The target is a Dipeptidylpeptidase IV N-terminal domain-containing protein from a Chloroflexota bacterium.

Target sequence: MELISAENGMSPTWSPDGQQIAFLSNRAEGWDLYTMPAGGGEATRLTSGATADDPAWSTDGRWIALERNHRIEAVSPDGKERKVLVEEASHPTWSPTNQLAFARNCDLYVREPDGNERLMLRDADQPHWSADGRTIVFTRRGIWELDVDSGDLRQRTQSPSDESPCIQFDGDIVFIRHGQLMIIHQDGAMTDISYHPSPAGAPDPHPLEIDTVAYQLHDGGNWDIVTASLEHGNVRKLTRATWTSWNARL

Starting minibinder sequence: MRYVREAYEELSETFKIDDKDDFEKFIEYLQKNKDSPEKQKKYMAELAKKLGRYIVKRLYYGFLRDIK

Computed backbone of the complex, before any changes:
Amino acid sequence: MELISAENGMSPTWSPDGQQIAFLSNRAEGWDLYTMPAGGGEATRLTSGATADDPAWSTDGRWIALERNHRIEAVSPDGKERKVLVEEASHPTWSPTNQLAFARNCDLYVREPDGNERLMLRDADQPHWSADGRTIVFTRRGIWELDVDSGDLRQRTQSPSDESPCIQFDGDIVFIRHGQLMIIHQDGAMTDISYHPSPAGAPDPHPLEIDTVAYQLHDGGNWDIVTASLEHGNVRKLTRATWTSWNARL
Amino acid sequence: MRYVREAYEELSETFKIDDKDDFEKFIEYLQKNKDSPEKQKKYMAELAKKLGRYIVKRLYYGFLRDIK
């Protein structure tokens, strides 16, 4: 008789070299930050204290930002260093130049490398900074783009159900609508790319492979981390993947 | 409480849940304890044992938007 597993994996974020995934898991009682190889395998626990949320790996690879106790903290990938970056904040995302965008009271702020914080935009949440630093995508009853240099805004979708946007290095945006993995292309074409009926969440684009995405998939009452091809699906479960180890060529 | 109710309607359809009583109690608790993030967090952790962390987090963000 097989007992039901309570283990979950949520909120994946790629290391900038694409070799690791950081994610949240409740496998050791409460939610903490872990890393694992990008192809799956043994996870290393980076935090304790059971309150980790919203991880984001910095583009230089030196830090993983996360929300804990309503603060954004940074933890080094080896788990040996940590610091508080900002107070009363959530949803961190890094620019390529070590700036940190985040949400505070449903408004978008930016912290400069010297620690100075500034309000960037009111009524903007769930920001994601593009790899080239020129664009931040965010939610405001739909998905929007902010051109960082000009301040110009462009609305890309209009559904209030759209959430968790991430922008790929070619400018396409992956997001969630009613639990479905969606993509909107630069020309405005939009498609459902879930390749499965189960709810998805928290997508993160591979830093080097345009066609690869990591996300959380609701499978049998639990969330698992998966990777998939945007074009072909080929969904591969990385957590609780007991059957795939005999076929894995990581 | 427009944003949180929109979130509940979406989540109940997506995850096939019928926990309206738990939802209403949660919102009432958050409103009564809007100045105590510690109490809110503790309640959220207990509710997450029943509804799951993802659903509770989505509802909480809707609430935060409503009280802004």
């Amino acid at each position: 008789m097989e007992l039901i597993s309570a283990e979950n994996g949520m909120s994946p974020t790629w290391s900038p070299d694409g070799q690791q995934i950081a994610f949240l898991s409740n496998r050791a009682e409460g939610w903490d930050l872990y890393t694992m190889p990008a192809g799956g395998g043994e996870a290393t626990r980076l935090t304790s204290g059971a309150t980790a949320d919203d991880p984001a790996w910095s583009t230089d690879g030196r830090w993983i930002a996360l929300e804990r106790n309503h603060r954004i903290e940074a933890v080094s990938p080896d788990g040996k260093e940590r610091k508080v970056l900002v107070e009363e904040a959530s949803h961190p995302t890094w620019s390529p130049t070590n700036q940190l965008a985040f949400a505070r009271n449903c408004d978008l702020y930016v912290r400069e490398p010297d620690g100075n914080e500034r309000l960037m935009l009111r009524d903007a949440d769930q920001p994601h900074w593009s790899a080239d630093g020129r664009t931040i995508v965010f939610t405001r009853r739909g998905i929007w783009e902010l051109d960082v240099d000009s301040g110009d805004l462009r609305q890309r979708t209009q559904s209030p159900s759209d959430e968790s946007p991430c922008i790929q290095f070619d400018g396409d945006i992956v997001f969630i609508r009613h639990g479905q993995l969606m993509i909107i292309h630069q020309d405005g074409a939009m498609t459902d790319i879930s390749y499965h009926p189960s709810p998805a969440g928290a997508p993160d684009p591979h830093p080097l492979e345009i066609d690869t995405v990591a996300y959380q998939l609701h499978d049998g009452g639990n969330w698992d981390i998966v990777t998939a091809s945007l074009e072909h699906g080929n969904v591969r479960k990385l957590t609780r993947a007991t059957w795939t180890s005999w076929n894995a060529r990581l | 409480m427009r944003y949180v109710r929109e979130a509940y309607e979406e989540l109940s359809e997506t995850f096939k849940i019928d926990d309206k009583d738990d939802f209403e109690k949660f919102i009432e608790y958050l409103q009564k304890n809007k100045d105590s993030p510690e109490k809110q967090k503790k309640y959220m952790a207990e509710l997450a044992k029943k509804l799951g962390r993802y659903i509770v987090k989505r509802l909480y963000y809707g609430f935060l938007r409503d009280i802004k």

All structures and outcomes described here are computed predictions, and none has been checked by experiment.

## Variant 1: K57M

K57, on binder helix 4, lies against target D53 and forms salt bridges with D53 and D54. Methionine is predicted to destabilize the complex and is not kept. The variant cannot be placed reliably on the target, so its contacts are unknown. A nonpolar side chain may be a poor match for this charged patch.

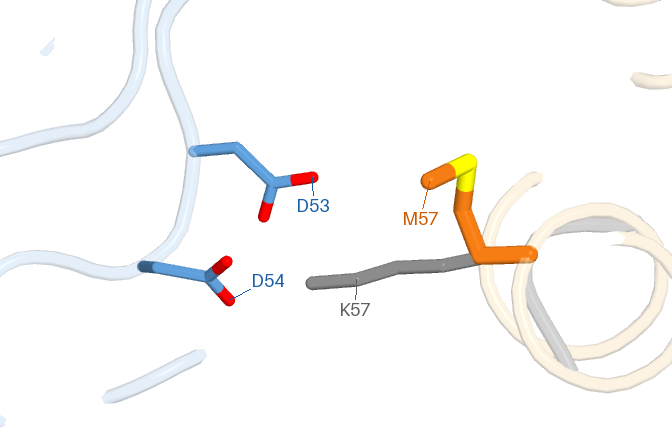
K57M overlaid on the incumbent's pose, with the old side chain in gray, the new one in orange, and target D53 and D54 in blue. Throughout, dashed lines are the polar contacts of just the one model drawn; the text follows the consensus of the predictions, so the two can differ.

## Variant 2: R65K

Farther along helix 4, R65 contacts target C106 and pairs with D123. Predicted stability is essentially unchanged with lysine, and the incumbent stays. K65 keeps the C106 contact but loses the salt bridge, suggesting that this ion pair contributes little.

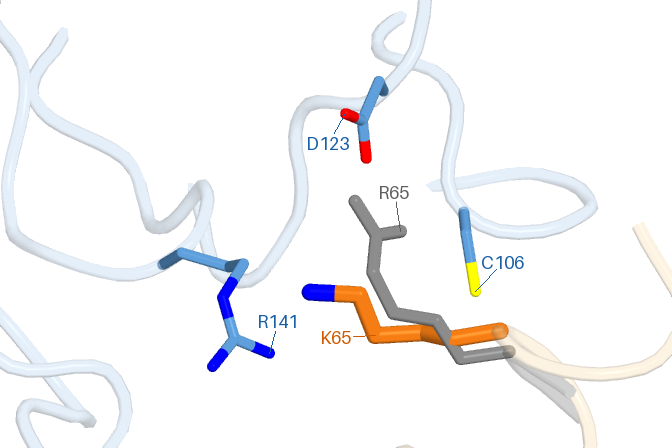
R65K beside target C106, D123 and R141.

## Variant 3: R53F

Binder R53, also on helix 4, rests on target W31, hydrogen-bonds to the A52 backbone and forms a salt bridge with D53. The mutation is predicted to destabilize the complex, so arginine remains. No dependable binding mode emerges for the variant. One possibility is that a rigid aromatic ring fits badly in the space beside W31.

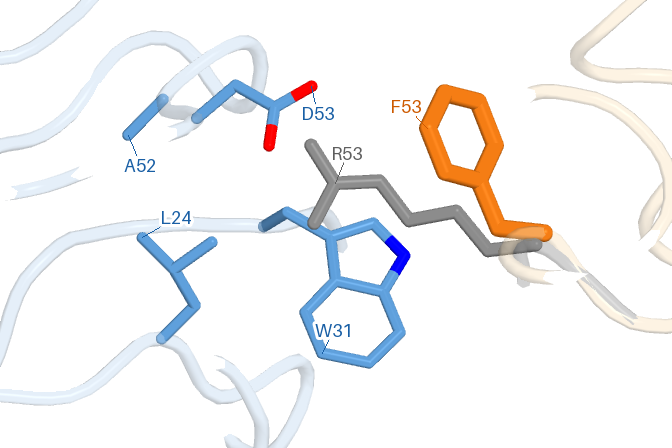
R53F overlaid on the incumbent's pose, near target L24, W31, A52 and D53.

## Variant 4: Y61F

This mutation removes the hydroxyl from Y61, a helix 4 residue that sits against target H91. It has no appreciable effect on predicted stability and is set aside. F61 touches target H91, D125 and Q126, while binder R53 adds packing with target D53. The broader contact apparently gains little on this polar surface.

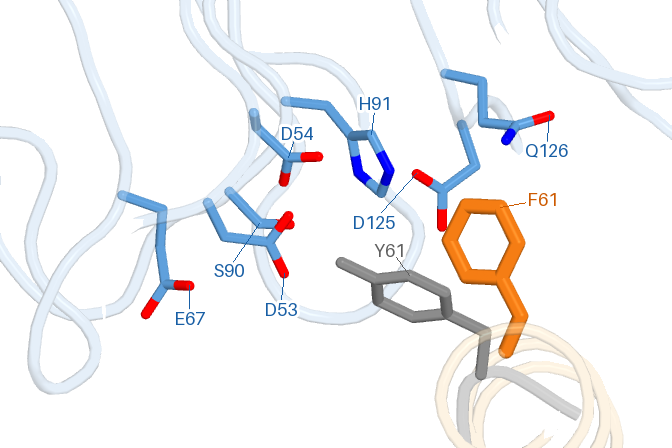
Y61F among target residues including H91, D125 and Q126.

## Variant 5: Y61R

Arginine now replaces the same tyrosine next to target H91. The substitution is predicted to stabilize the complex, and this variant becomes the incumbent. R61 exchanges the H91 contact for packing on target Q126 and a salt bridge with E163, which binder Y54 and R58 already engage. A flexible side chain that makes a direct polar interaction probably suits this site better than a ring that only packs.

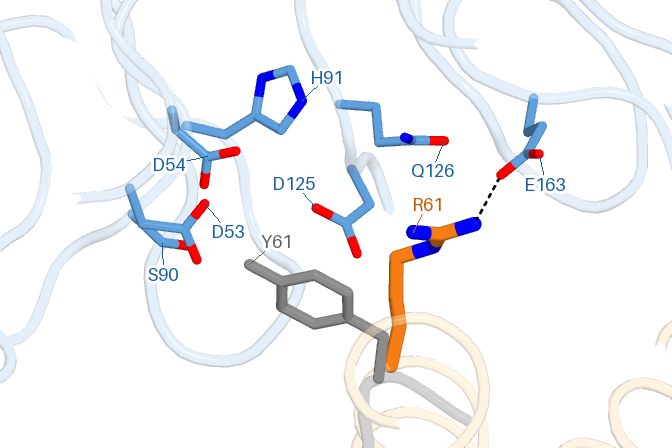
Y61R with nearby target residues, including H91, Q126 and E163.

## Variant 6: A48E

A48, on binder helix 3, has no persistent contact with the target. Glutamate here is predicted to stabilize the complex substantially and is carried forward. E48 only grazes target W31, so the contacts do not explain an effect of this size.

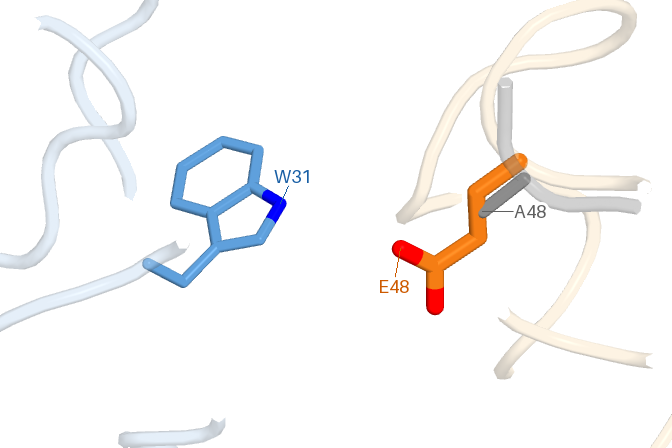
A48E near target W31.

## Variant 7: E10D/P37Y

In the incumbent, E10 on helix 1 hydrogen-bonds to target S161 and contacts H178, while P37 on helix 3 just reaches target H70. Together the mutations are predicted to stabilize the complex, and both are retained.

D10 lies against S161 and H178, with its hydrogen bond now directed to H178, and Y37 rests on H70. Binder R2 and E6 gain packing with target R141 and P160, respectively. Binder K41 trades its contact with H70 for a hydrogen bond to target N69. A better fit at either histidine could account for the gain, but the two mutations are not tested separately.

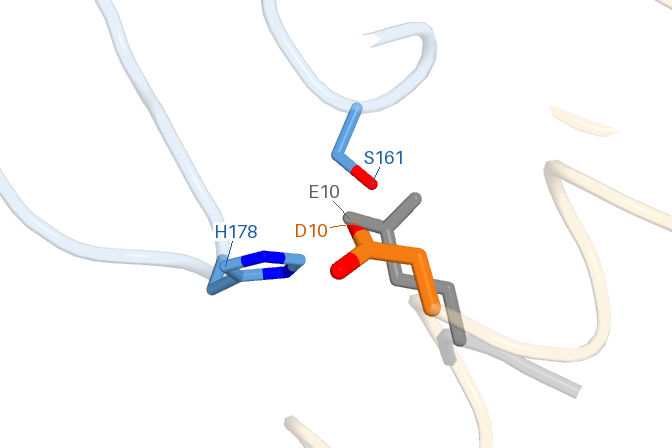
E10D beside target S161 and H178.

## Variant 8: D19F/K41D

D19 lies in a binder loop without a regular target partner, and K41 on helix 3 hydrogen-bonds to target N69. The pair of mutations is predicted to stabilize the complex and joins the incumbent.

F19 likewise makes no lasting contact, whereas D41 packs against target H70 and hydrogen-bonds to it. Binder Y37 gains packing and a hydrogen bond with target E88, and binder K68 gains contact with target N105. Binder D10 loses target S161, and binder K57 loses its packing on target D53 and its salt bridge to D54. The new interactions around H70 and E88 are a plausible cause, although a contribution from F19 cannot be excluded.

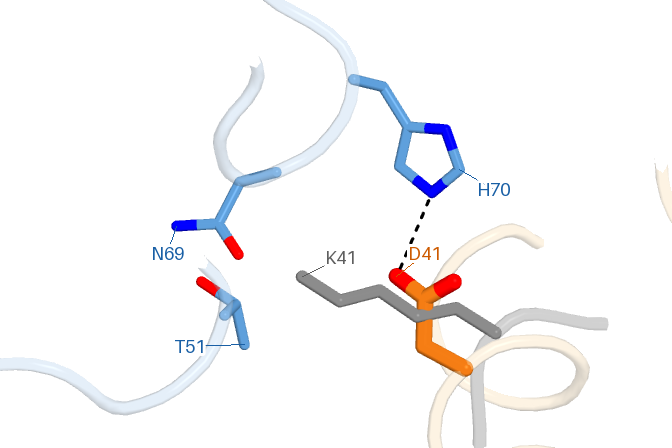
K41D with target T51, N69 and H70.

## Variant 9: R53K

Binder R53 now contacts target M10, W31 and D53, with its A52 backbone hydrogen bond and D53 salt bridge intact. Lysine leaves the modelled complex about as stable as before and is not adopted. K53 preserves the salt bridge and the packing on M10 and W31. The lost backbone hydrogen bond therefore appears dispensable.

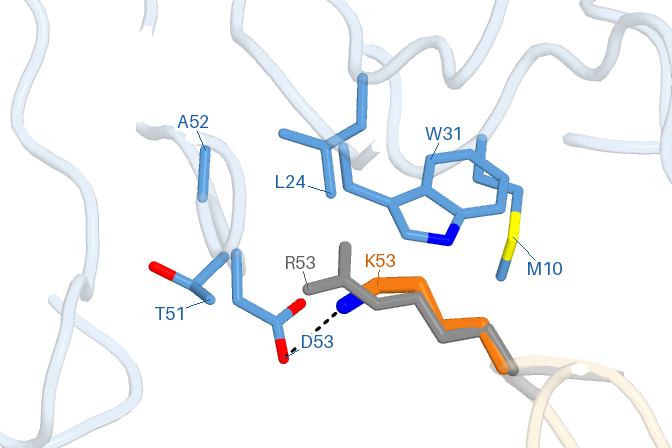
R53K among target residues including M10, W31, A52 and D53.

## Variant 10: V4A

V4, on binder helix 1, does not consistently touch the target. Trimming it to alanine is predicted to be neutral, and valine stays. A4 also makes no sustained contact, as expected for a position outside the interface.

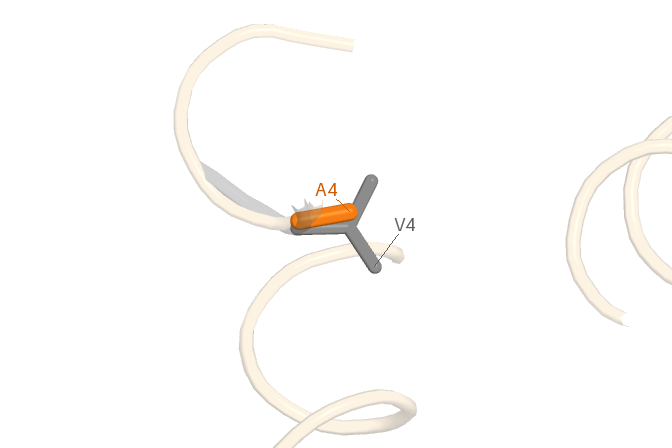
V4A, with no target residue close enough to be drawn.

## Variant 11: R53L

Leucine removes the charged group through which binder R53 engages target A52 and D53, next to M10 and W31. Predicted stability holds level, and the incumbent is unchanged. L53 still contacts M10 and W31, and binder E48 gains a hydrogen bond to W31, which may offset the lost polar interactions. Taken with lysine and phenylalanine, this suggests that aliphatic packing matters more here than charge, although phenylalanine was tried in an earlier background.

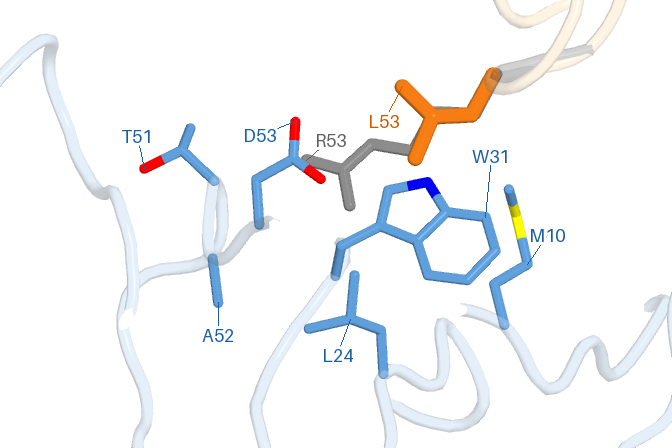
R53L near target residues including M10, W31, A52 and D53.

## Variant 12: T14S/R65V

T14 on binder helix 1 contacts target H178 and P199, while R65 on helix 4 contacts target C106 and pairs with D123. Shortening both side chains is predicted to destabilize the complex severely, and neither mutation is kept.

S14 has no stable contact, and V65 only brushes C106. Binder R2, D10 and F15 also lose packing on target R141, H178 and P199, respectively. New contacts link binder D10 to target S161, and binder S12 and Y54 to target L250. These widespread changes suggest that the binder shifts when packing is reduced at both sites, but the share due to each mutation is unresolved.

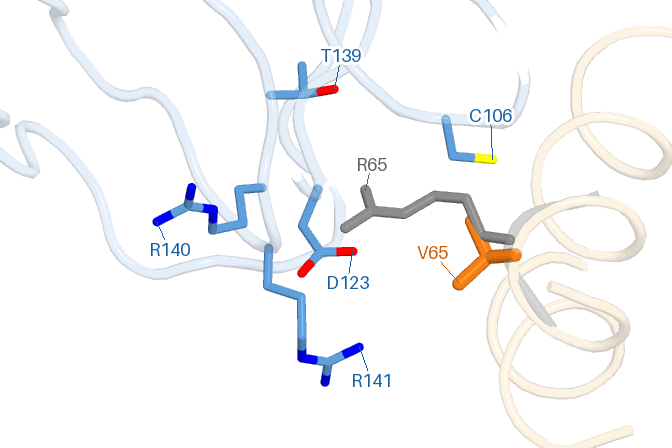
R65V with target C106, D123, T139, R140 and R141.

## Variant 13: R2S/R61E

R2 on binder helix 1 lies against the similarly charged target R141, and binder R61 contacts target Q126 and pairs with E163. The predictions show no clear change in stability, so both arginines remain.

S2 makes only slight contact with R141, which gains a hydrogen bond to the backbone of binder M1. E61 hydrogen-bonds to target H91 but sits near the acidic D54, and binder K57 recovers its packing on target D53 and its salt bridge to D54. Relief of repulsion at position 2 may mask a cost at position 61, or one polar interaction may simply replace another.

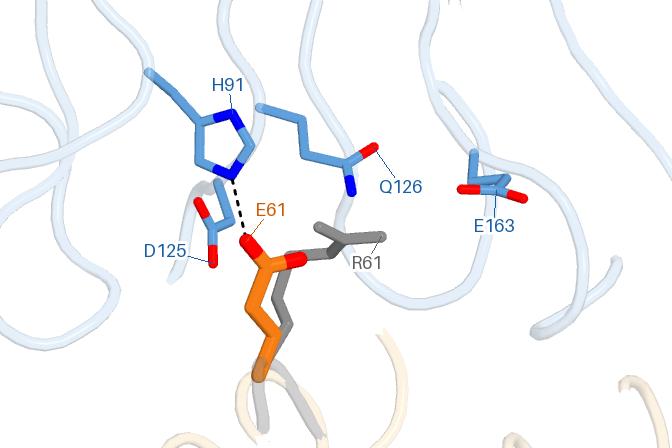
R61E beside target H91, D125, Q126 and E163.

## Variant 14: K57E

This mutation reverses the charge of binder K57, which forms a salt bridge with target D53. It is predicted neither to stabilize nor to destabilize the complex appreciably, and lysine is retained. E57 places a negative charge near D53, and binder R65 loses contact with target C106. These contacts do not explain the tolerance. The salt bridge seems unnecessary in this background, so the earlier methionine penalty may reflect lost polarity or a less robust starting interface.

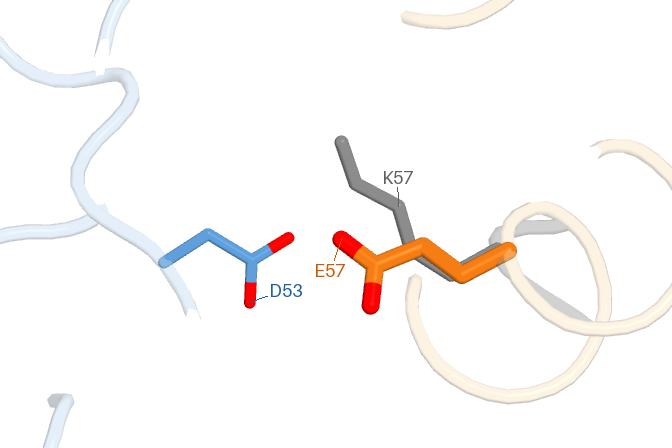
K57E next to target D53.

## Variant 15: Y60R

Y60, on binder helix 4, makes a glancing contact with target H70. With arginine, the complex is expected to be about equally stable, and the incumbent stands. R60 remains marginal to H70, consistent with a peripheral position. Binder K57 regains packing on target D53 and a salt bridge to D54, without evident benefit.

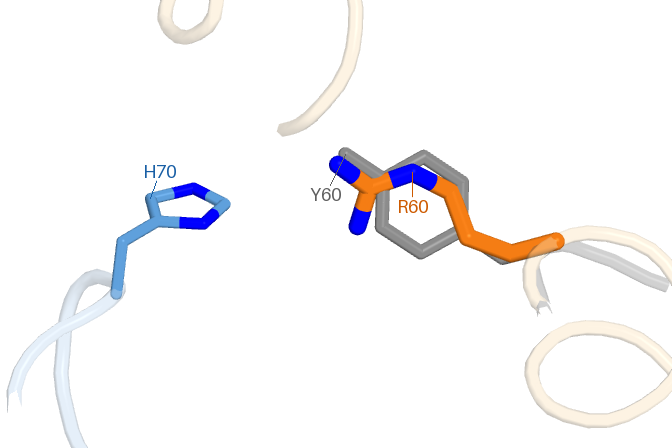
Y60R near target H70.

## Variant 16: Y37H

Y37 on binder helix 3 lies against target H70 and E88 and hydrogen-bonds to E88. Histidine makes little difference to predicted stability, so tyrosine stays. H37 loses the packing on E88 but preserves the hydrogen bond and the H70 contact, which probably lets the smaller ring serve the same role.

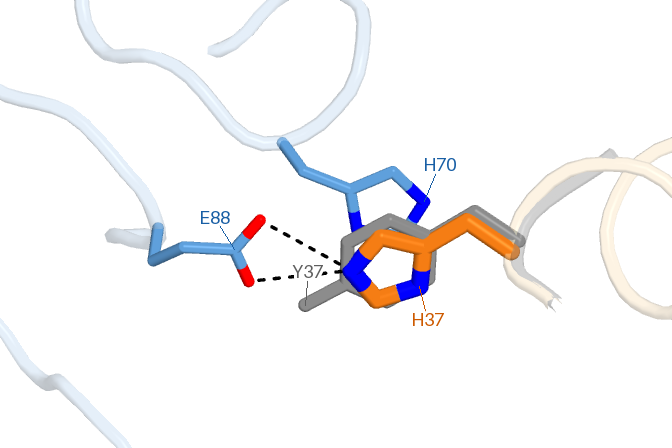
Y37H with target H70 and E88.

## Final design and target preferences

The best design overall is variant 8, which carries E10D/D19F/P37Y/K41D/A48E/Y61R. Relative to the start, these mutations are predicted to stabilize the complex greatly, and the interface is modelled with confidence.

Final minibinder sequence: MRYVREAYEDLSETFKIDFKDDFEKFIEYLQKNKDSYEKQDKYMAELEKKLGRYIVKRLYRGFLRDIK

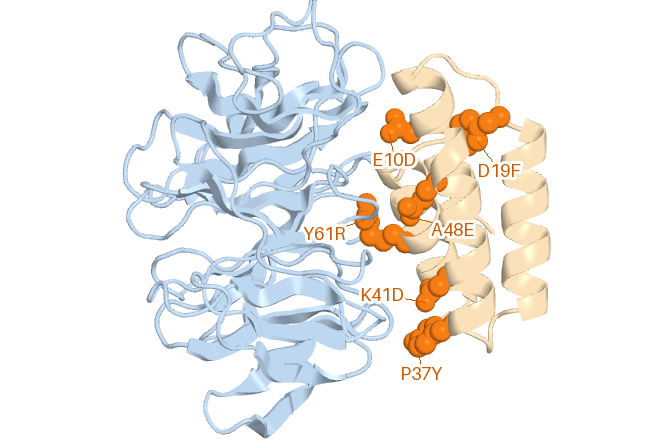
The final complex, with the target in pale blue, the binder in pale orange and the side chains that differ from the start as orange spheres.

The predictions favor a helix 4 that combines packing with polar contacts to a largely acidic surface. Binder position 53 accepts arginine, lysine or leucine against target M10 and W31. Arginine is preferred to an aromatic ring at position 61, where it joins Y54 and R58 around target E163. Position 57 tolerates either charge, and position 65 accepts a long basic side chain beside target C106. Nearby, binder K68 pairs with target D107.

On helix 3, the favored combination is a hydrogen-bonding ring at position 37 and aspartate at 41, facing target H70 and E88. Glutamate at 48 brings a large predicted benefit that remains unexplained. On helix 1, D10 and T14 meet target H178, F15 rests on target P199, H218 and W223, and Y3 and E6 engage target R141. Binder Y3, E6, F15, Y54, R58 and K68 are never varied, so their importance is inferred from contacts alone.

The predictions disfavor phenylalanine at 53 and methionine at 57, at least in the starting background, and weigh most heavily against shortening T14 and R65 together.